Student: The target is the RNA chaperone Hfq from Thermoanaerobaculum: MENNQQKPSMDVQDSFLATLRREGKPVFVYLLTGKRLTGFIKRFDRYCLVVESHGQEHLVFKHAVASLCLARGEGEGGS

The starting nanobody, numbered sequentially along its chain, is: QVQLQESGGGLVQPGGSLRLSCAASGTILSDSANGWYRQAPGKERELVASISIKGSLFYAESVEGRFTISRDNVKNTLYLQMNSLKPEDTAMYYCRDHTKGSWGQGTQVTVSS

Predicted complex (target, then binder):
């Protein structure tokens, strides 16, 4: 059973992550600890992401992630 | 075997310009995302700029508006045009092919004031 649910469709999380991984676009990953990783999604599964941040791979558990977005547009203002 | 060779670094005055090149062999740069990274003494390596497979660009806030990443698919070469250089830009600069995970050996950029 591929996505464990109804019709064979990719859910929103998988679709979002797969597109970012495929295109090689950097992301900000905001962790519940208050830290932010900047990097690239290399692999992911149901529970985890592998994020390459500044050249080093991090295994990130999804339940420790607050949000994830494209890295563009973040630091425009200095506050 | 993937080989990335950076060049174009050097000593430059504040406000000056440099163009870094990264010639690639053993991989086709346009088939992957590529990026430029830098590491200054006593600091961690940071992503400076990247170009996605489809050509979307990313720049670190500290260099946006001053640096331009580009890729020449015929020459299989990645470039970083660095304008309005500041002493804070002093670092070893590395290119990376993100699909193969390969690094170059680096080229030193020194901005002296």
């Amino acid at each position: 059973m591929e996505n464990n649910q109804q019709k064979p469709s990719m859910d929103v999380q998988d679709s979002f992550l797969a597109t970012l991984r495929r295109e090689g676009k950097p992301v900000f990953v905001y962790l519940l600890t208050g830290k932010r990783l900047t990097g690239f999604i290399k692999r992911f599964d149901r529970y985890c992401l592998v994020v390459e941040s500044h050249g080093q791979e991090h295994l990130v558990f999804k339940h420790a992630v607050a949000s994830l977005c494209l890295a563009r547009g973040e630091g425009e203002g200095g506050s | 075997q993937v080989q990335l060779q950076e060049s174009g670094g050097g000593l430059v005055q504040p406000g000056g310009s440099l163009r870094l090149s990264c010639a690639a062999s053993g991989t086709i740069l346009s088939d992957s995302a590529n990026g430029w990274y830098r590491q200054a003494p006593g600091k961690e390596r940071e992503l400076v700029a990247s170009i996605s497979i489809k050509g979307s660009l990313f720049y670190a806030e500290s260099v946006e508006g001053r640096f331009t990443i580009s890729r020449d698919n015929v020459k299989n070469t990645l470039y970083l045009q660095m304008n309005s250089l500041k002493p804070e830009d002093t670092a070893m600069y590395y290119c990376r092919d993100h699909t193969k995970g390969s690094w170059g050996q680096g080229t030193q950029v020194t901005v002296s004031s």

Tutor: All structures and binding changes here are computer predictions, not laboratory measurements.

Student: What happens with the nanobody swaps Leu57→Thr in CDR2 and Gly101→Glu in CDR3?

Tutor: The pair is predicted to be beneficial and is kept. Leu57 only grazes target Arg72, whereas Thr57 hydrogen-bonds to the backbone of target Gly75 and Gly77. Gly101 has no stable contact, but Glu101 forms a salt bridge with target Lys42, despite lying near the target's negative Glu57. Either swap could be responsible.

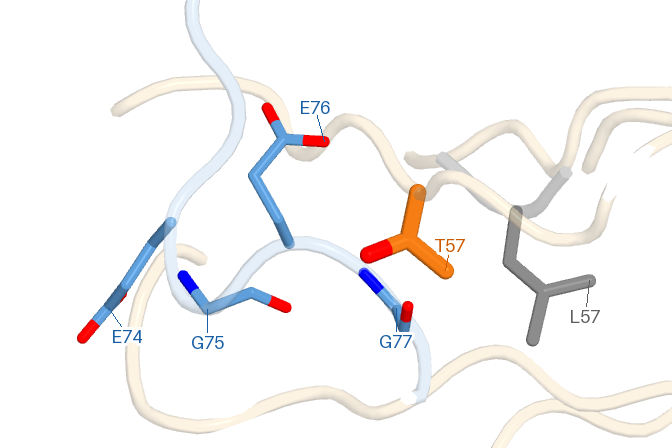
Leu57→Thr beside target Gly75 and Gly77, with the old side chain gray, the new one orange and target residues blue. In every panel, a dashed line is a polar contact in that particular model; the discussion ignores those that don't recur across predictions.

Student: What about Ile53→Asp with Gly55→Leu, both in CDR2?

Tutor: They are predicted to be strongly deleterious, leaving no reliable binding pose. Ile53 rests against target Glu23, sharing a backbone hydrogen bond. Aspartate might repel that glutamate, or the loop may need its flexible, noncontacting Gly55.

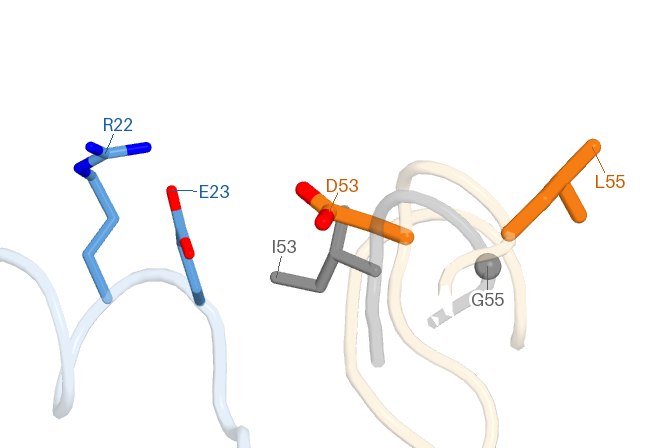
Ile53→Asp and Gly55→Leu near target Arg22 and Glu23.

Student: And Ser52→Ala in the same loop?

Tutor: The prediction is neutral, so serine stays. Both residues just brush target Glu23, Gly24 and Lys25, suggesting the hydroxyl contributes little.

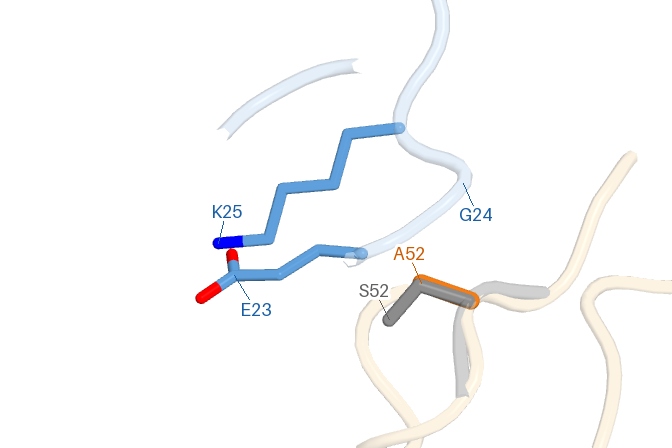
Ser52→Ala beside target Glu23, Gly24 and Lys25.

Student: How does Ser50→Arg in CDR2 fare?

Tutor: Its predicted effect is severely deleterious. Ser50 sits against Phe40 on a target strand, and with arginine the complex cannot be placed with confidence. A long, charged side chain probably doesn't fit there.

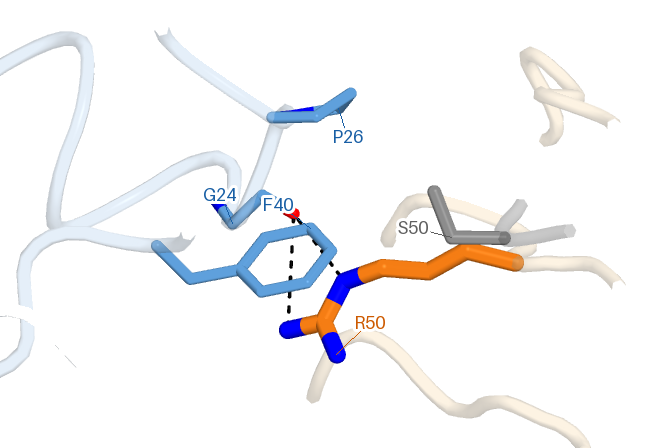
Ser50→Arg near target Gly24, Pro26 and Phe40.

Student: What does Phe58→Ile do, also in CDR2?

Tutor: It too is predicted to be highly deleterious. The ring lies across target Pro26, Phe28, Thr38, Ala71 and Arg72, while isoleucine yields no dependable pose. Hydrophobicity alone seems insufficient without the broad, flat shape.

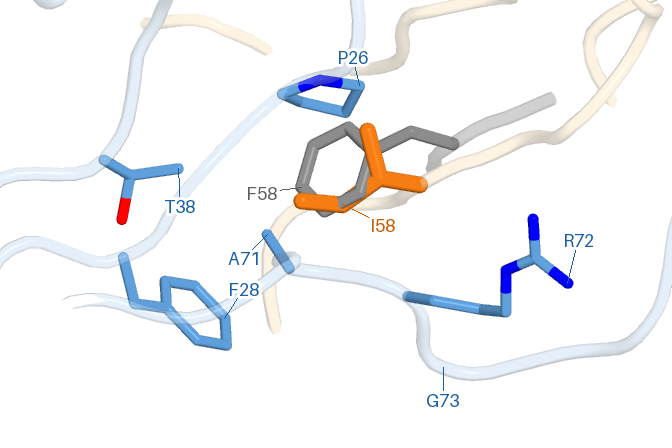
Phe58→Ile among target Pro26, Phe28, Thr38, Ala71 and Arg72.

Student: Suppose CDR2 takes Gly55→Phe and Ser56→Pro?

Tutor: A large deleterious effect is predicted, and the pose becomes uncertain. The nanobody's Gly55 makes no lasting contact and Ser56 only skims target Lys25, so lost contacts explain little. Removing glycine or adding rigid proline may distort the loop.

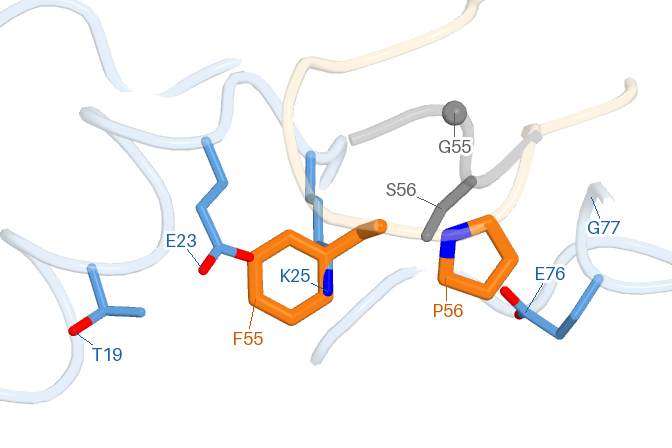
Gly55→Phe and Ser56→Pro, overlaid on the earlier design's pose, near target Glu23 and Lys25.

Student: What about Ile53→Val in CDR2 with His98→Arg in CDR3?

Tutor: Together they are predicted to be strongly deleterious. Val53 loses the hold on target Glu23. Arg98 still meets target Phe40 and gains a salt bridge with Glu52, but lacks histidine's hydrogen bond to the Lys42 backbone. A new salt bridge does not guarantee a net gain.

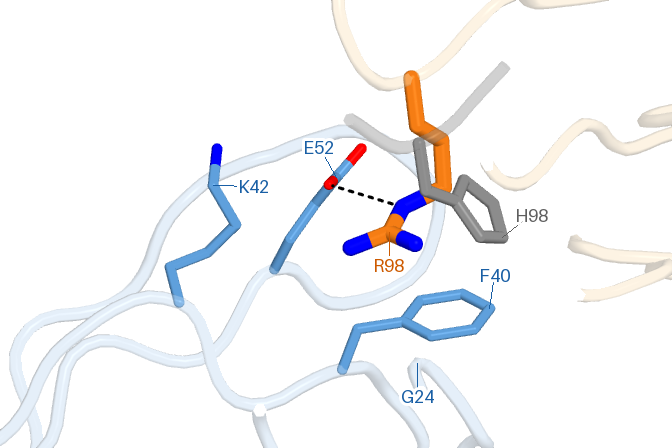
His98→Arg among target Phe40, Lys42 and Glu52.

Student: And Ala33→Ser in CDR1 with Ser52→Leu in CDR2?

Tutor: These are predicted to be very deleterious, with no credible pose. Ala33 nestles against target Gly24, and Ser52 skirts the same loop. Leucine may crowd it, or serine may spoil a small nonpolar contact.

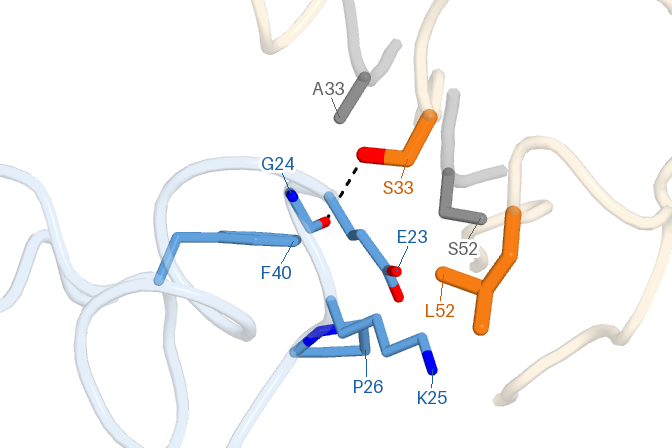
Ala33→Ser and Ser52→Leu near target Glu23, Gly24 and Lys25.

Student: What comes of Ser56→Tyr in CDR2?

Tutor: Tyrosine is predicted to be beneficial, and joins Thr57 and Glu101 in the best design so far. Where serine hardly reaches target Lys25, tyrosine packs against Lys25, Pro26 and Leu70 and hydrogen-bonds to the Ala71 backbone. A ring with a polar tip seems suited to nonpolar surface bordered by exposed backbone.

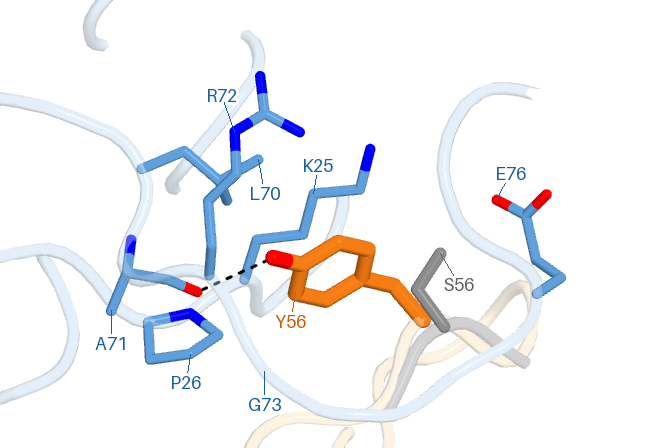
Ser56→Tyr among target Lys25, Pro26, Leu70 and Ala71.

Student: Then how about Tyr56→Ile with Tyr59→His, both in CDR2?

Tutor: The predicted result is heavily deleterious. Ile56 gives up tyrosine's packing and hydrogen bond, merely grazing target Arg72. Position 59 trades faint contacts with target Gly73 and Gly75 for one with Glu74. Nanobody Glu46 and Ile53 gain packing on target His54 and Glu23, evidently without compensating.

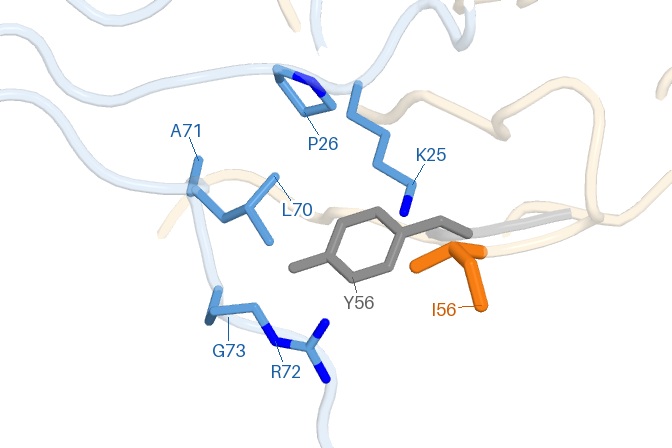
Tyr56→Ile near target Lys25, Pro26, Leu70 and Arg72.

Student: What does Phe58→Asn do?

Tutor: It is predicted to be strongly deleterious. Of the patch phenylalanine covers, the small, polar asparagine reaches only target Pro26, and nanobody Tyr56 loses its own contact with that proline. The two rings may support each other's placement.

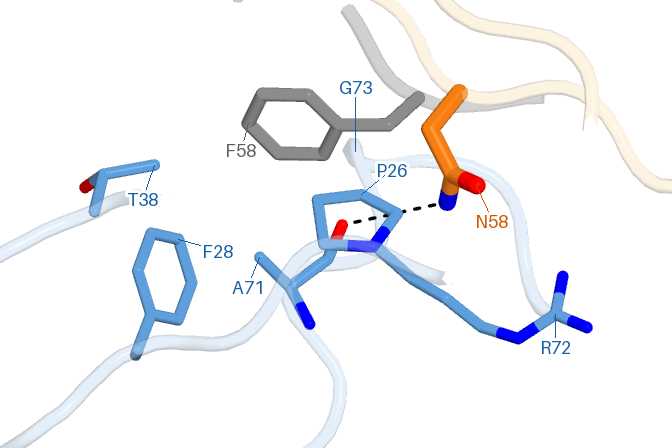
Phe58→Asn near target Pro26, Phe28, Thr38 and Ala71.

Student: And Tyr56→Ser together with His98→Asn?

Tutor: That round is predicted to be deleterious by a wide margin. Ser56 returns to skimming target Lys25. Asn98 preserves the hydrogen bond to the target's Lys42 backbone but no longer packs against Phe40. Both lose a ring, and their effects cannot be separated.

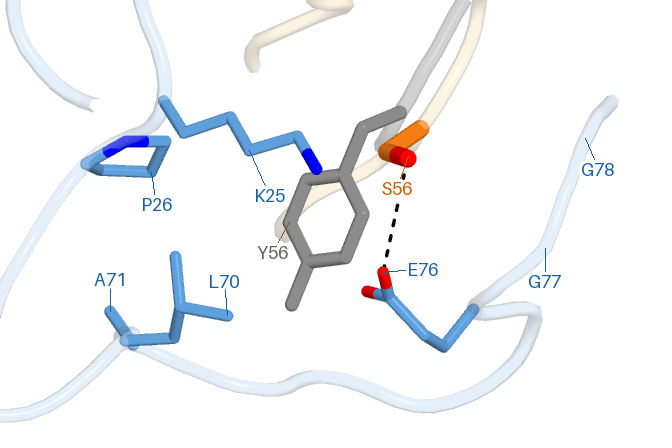
Tyr56→Ser near target Lys25, Pro26, Leu70 and Ala71.

Student: What if CDR2 gets Ser50→Asp and Ser52→Asp?

Tutor: The prediction is severely deleterious, and no trustworthy pose emerges. The serines lie by target Phe40 and the Glu23 to Lys25 stretch. Carboxylates there could be costly to bury, or be repelled by Glu23.

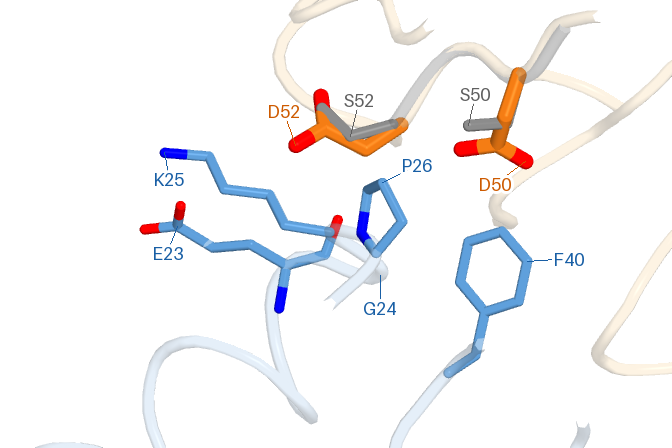
Ser50→Asp and Ser52→Asp, overlaid on the earlier design's pose, near target Glu23 and Phe40.

Student: How does His98→Trp fare?

Tutor: It is predicted to be deleterious, though less drastically. Tryptophan leans on target Lys42 but loses both the hydrogen bond to its backbone and the packing on Phe40. Nanobody Ile53 gains packing on target Glu23, and Glu101 is no longer near target Glu52, but histidine still appears the better fit.

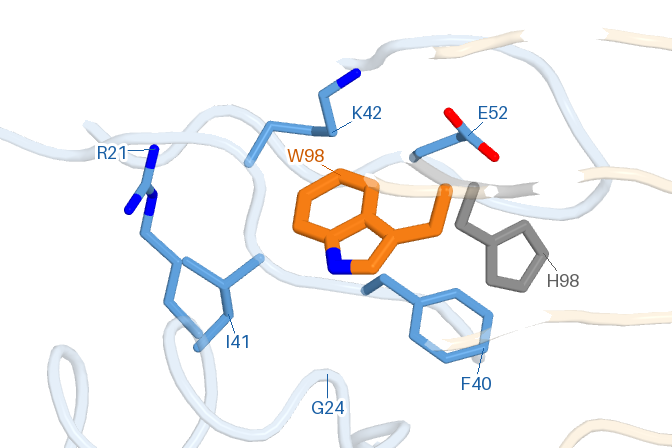
His98→Trp near target Phe40, Lys42 and Glu52.

Student: What about Tyr56→Ile by itself?

Tutor: Alone, it is predicted to be strongly deleterious. Isoleucine only brushes target Lys25, forfeiting the packing on Pro26 and Leu70 and the bond to Ala71, although nanobody Ile53 again gains packing on target Glu23. This swap could account for the earlier loss without Tyr59→His.

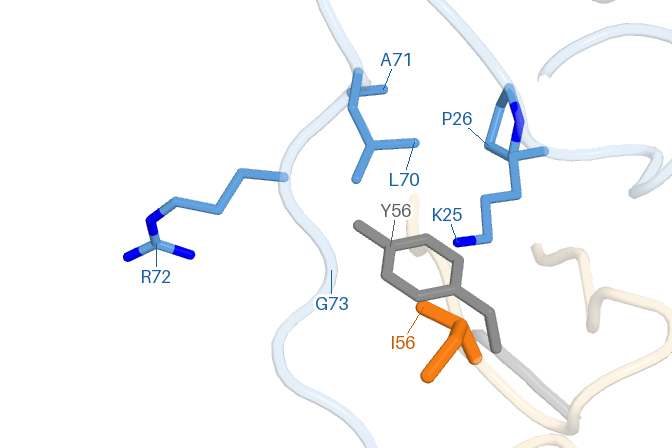
Tyr56→Ile beside target Lys25, Pro26, Leu70 and Ala71.

Student: And Ile53→Val by itself?

Tutor: That is predicted to be neutral, so isoleucine remains. Valine keeps the backbone hydrogen bond with target Glu23 and rests against it, while framework Arg45 gains a bond to the target's Gly55 backbone. This points toward His98→Arg as the problem in their shared round, though that design lacked Tyr56.

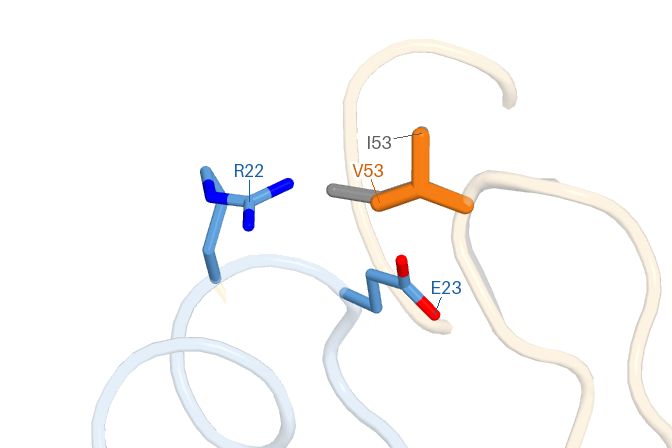
Ile53→Val beside target Arg22 and Glu23.

Student: What happens with Ser32→Asn in CDR1 and Ser52→Ala in CDR2?

Tutor: A beneficial effect is predicted, and both are carried forward. Position 32 has no stable target contact either way, while Ala52 now packs against target Lys25, which serine only grazes. Nanobody Arg45 bonds to the target's Gly55 backbone, Ile53 packs on target Glu23, and Glu101 settles against target Lys42, away from Glu52. Since Ser52→Ala alone was neutral in an earlier design, neither swap can take sole credit.

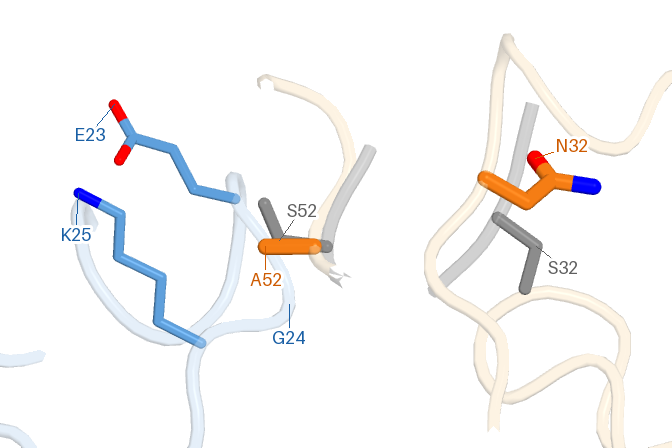
Ser32→Asn and Ser52→Ala, with target Glu23, Gly24 and Lys25.

Student: What about Ser50→Asn with Phe58→Lys?

Tutor: They are predicted to be highly deleterious, with no convincing pose. Asparagine may crowd target Phe40 where serine fits, and flexible, charged lysine is probably a poor substitute for the ring over target Pro26 and Phe28.

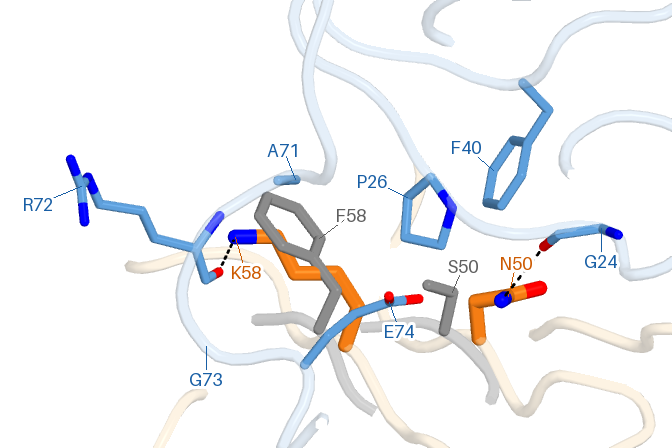
Ser50→Asn and Phe58→Lys near target Pro26, Phe40 and Ala71.

Student: Which design is best overall?

Tutor: The one carrying Ser32→Asn, Ser52→Ala, Ser56→Tyr, Leu57→Thr and Gly101→Glu. It has a confidently modelled interface and is predicted to bind far better than the start: QVQLQESGGGLVQPGGSLRLSCAASGTILSDNANGWYRQAPGKERELVASIAIKGYTFYAESVEGRFTISRDNVKNTLYLQMNSLKPEDTAMYYCRDHTKESWGQGTQVTVSS

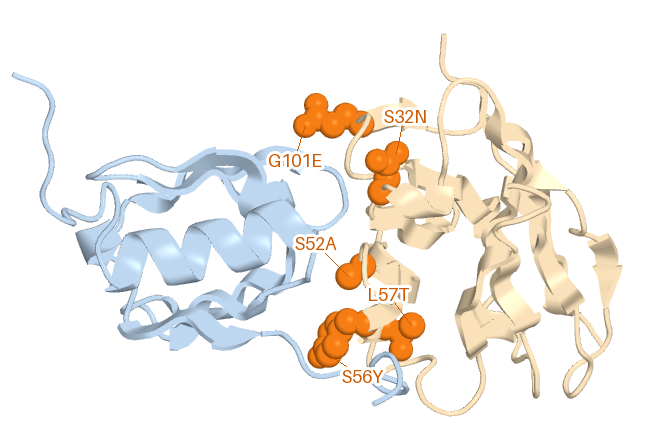
The final complex, with the target pale blue, the nanobody pale orange and side chains differing from the start as orange spheres.

Student: So what does this target want from a binder?

Tutor: The predictions favor two aromatic residues around target Pro26: Phe58 reaching Phe28 and Thr38, and Tyr56 covering Lys25 and Leu70 while bonding to nearby backbone. They favor small residues at nanobody positions 33, 50 and 52, facing target Gly24, Phe40 and Lys25, and isoleucine or valine at 53 beside target Glu23. His98 suits target Phe40 and the Lys42 backbone.

Salt bridges link nanobody Lys54, Arg96 and Glu101 to target Glu23, Glu52 and Lys42 respectively, while framework Tyr37, Arg45, Leu47 and Trp103 hold the target's His54 and Gly55 loop. Thr57's early hydrogen bonds are absent from the final model, so its role is uncertain.

The predictions argue against replacing the rings at 56 and 58 with nonaromatic residues, putting arginine at 50 or enlarging His98. On weaker evidence from paired swaps, they also disfavor acidic residues at 50, 52 and 53, leucine at 52, and replacing the nanobody's Gly55.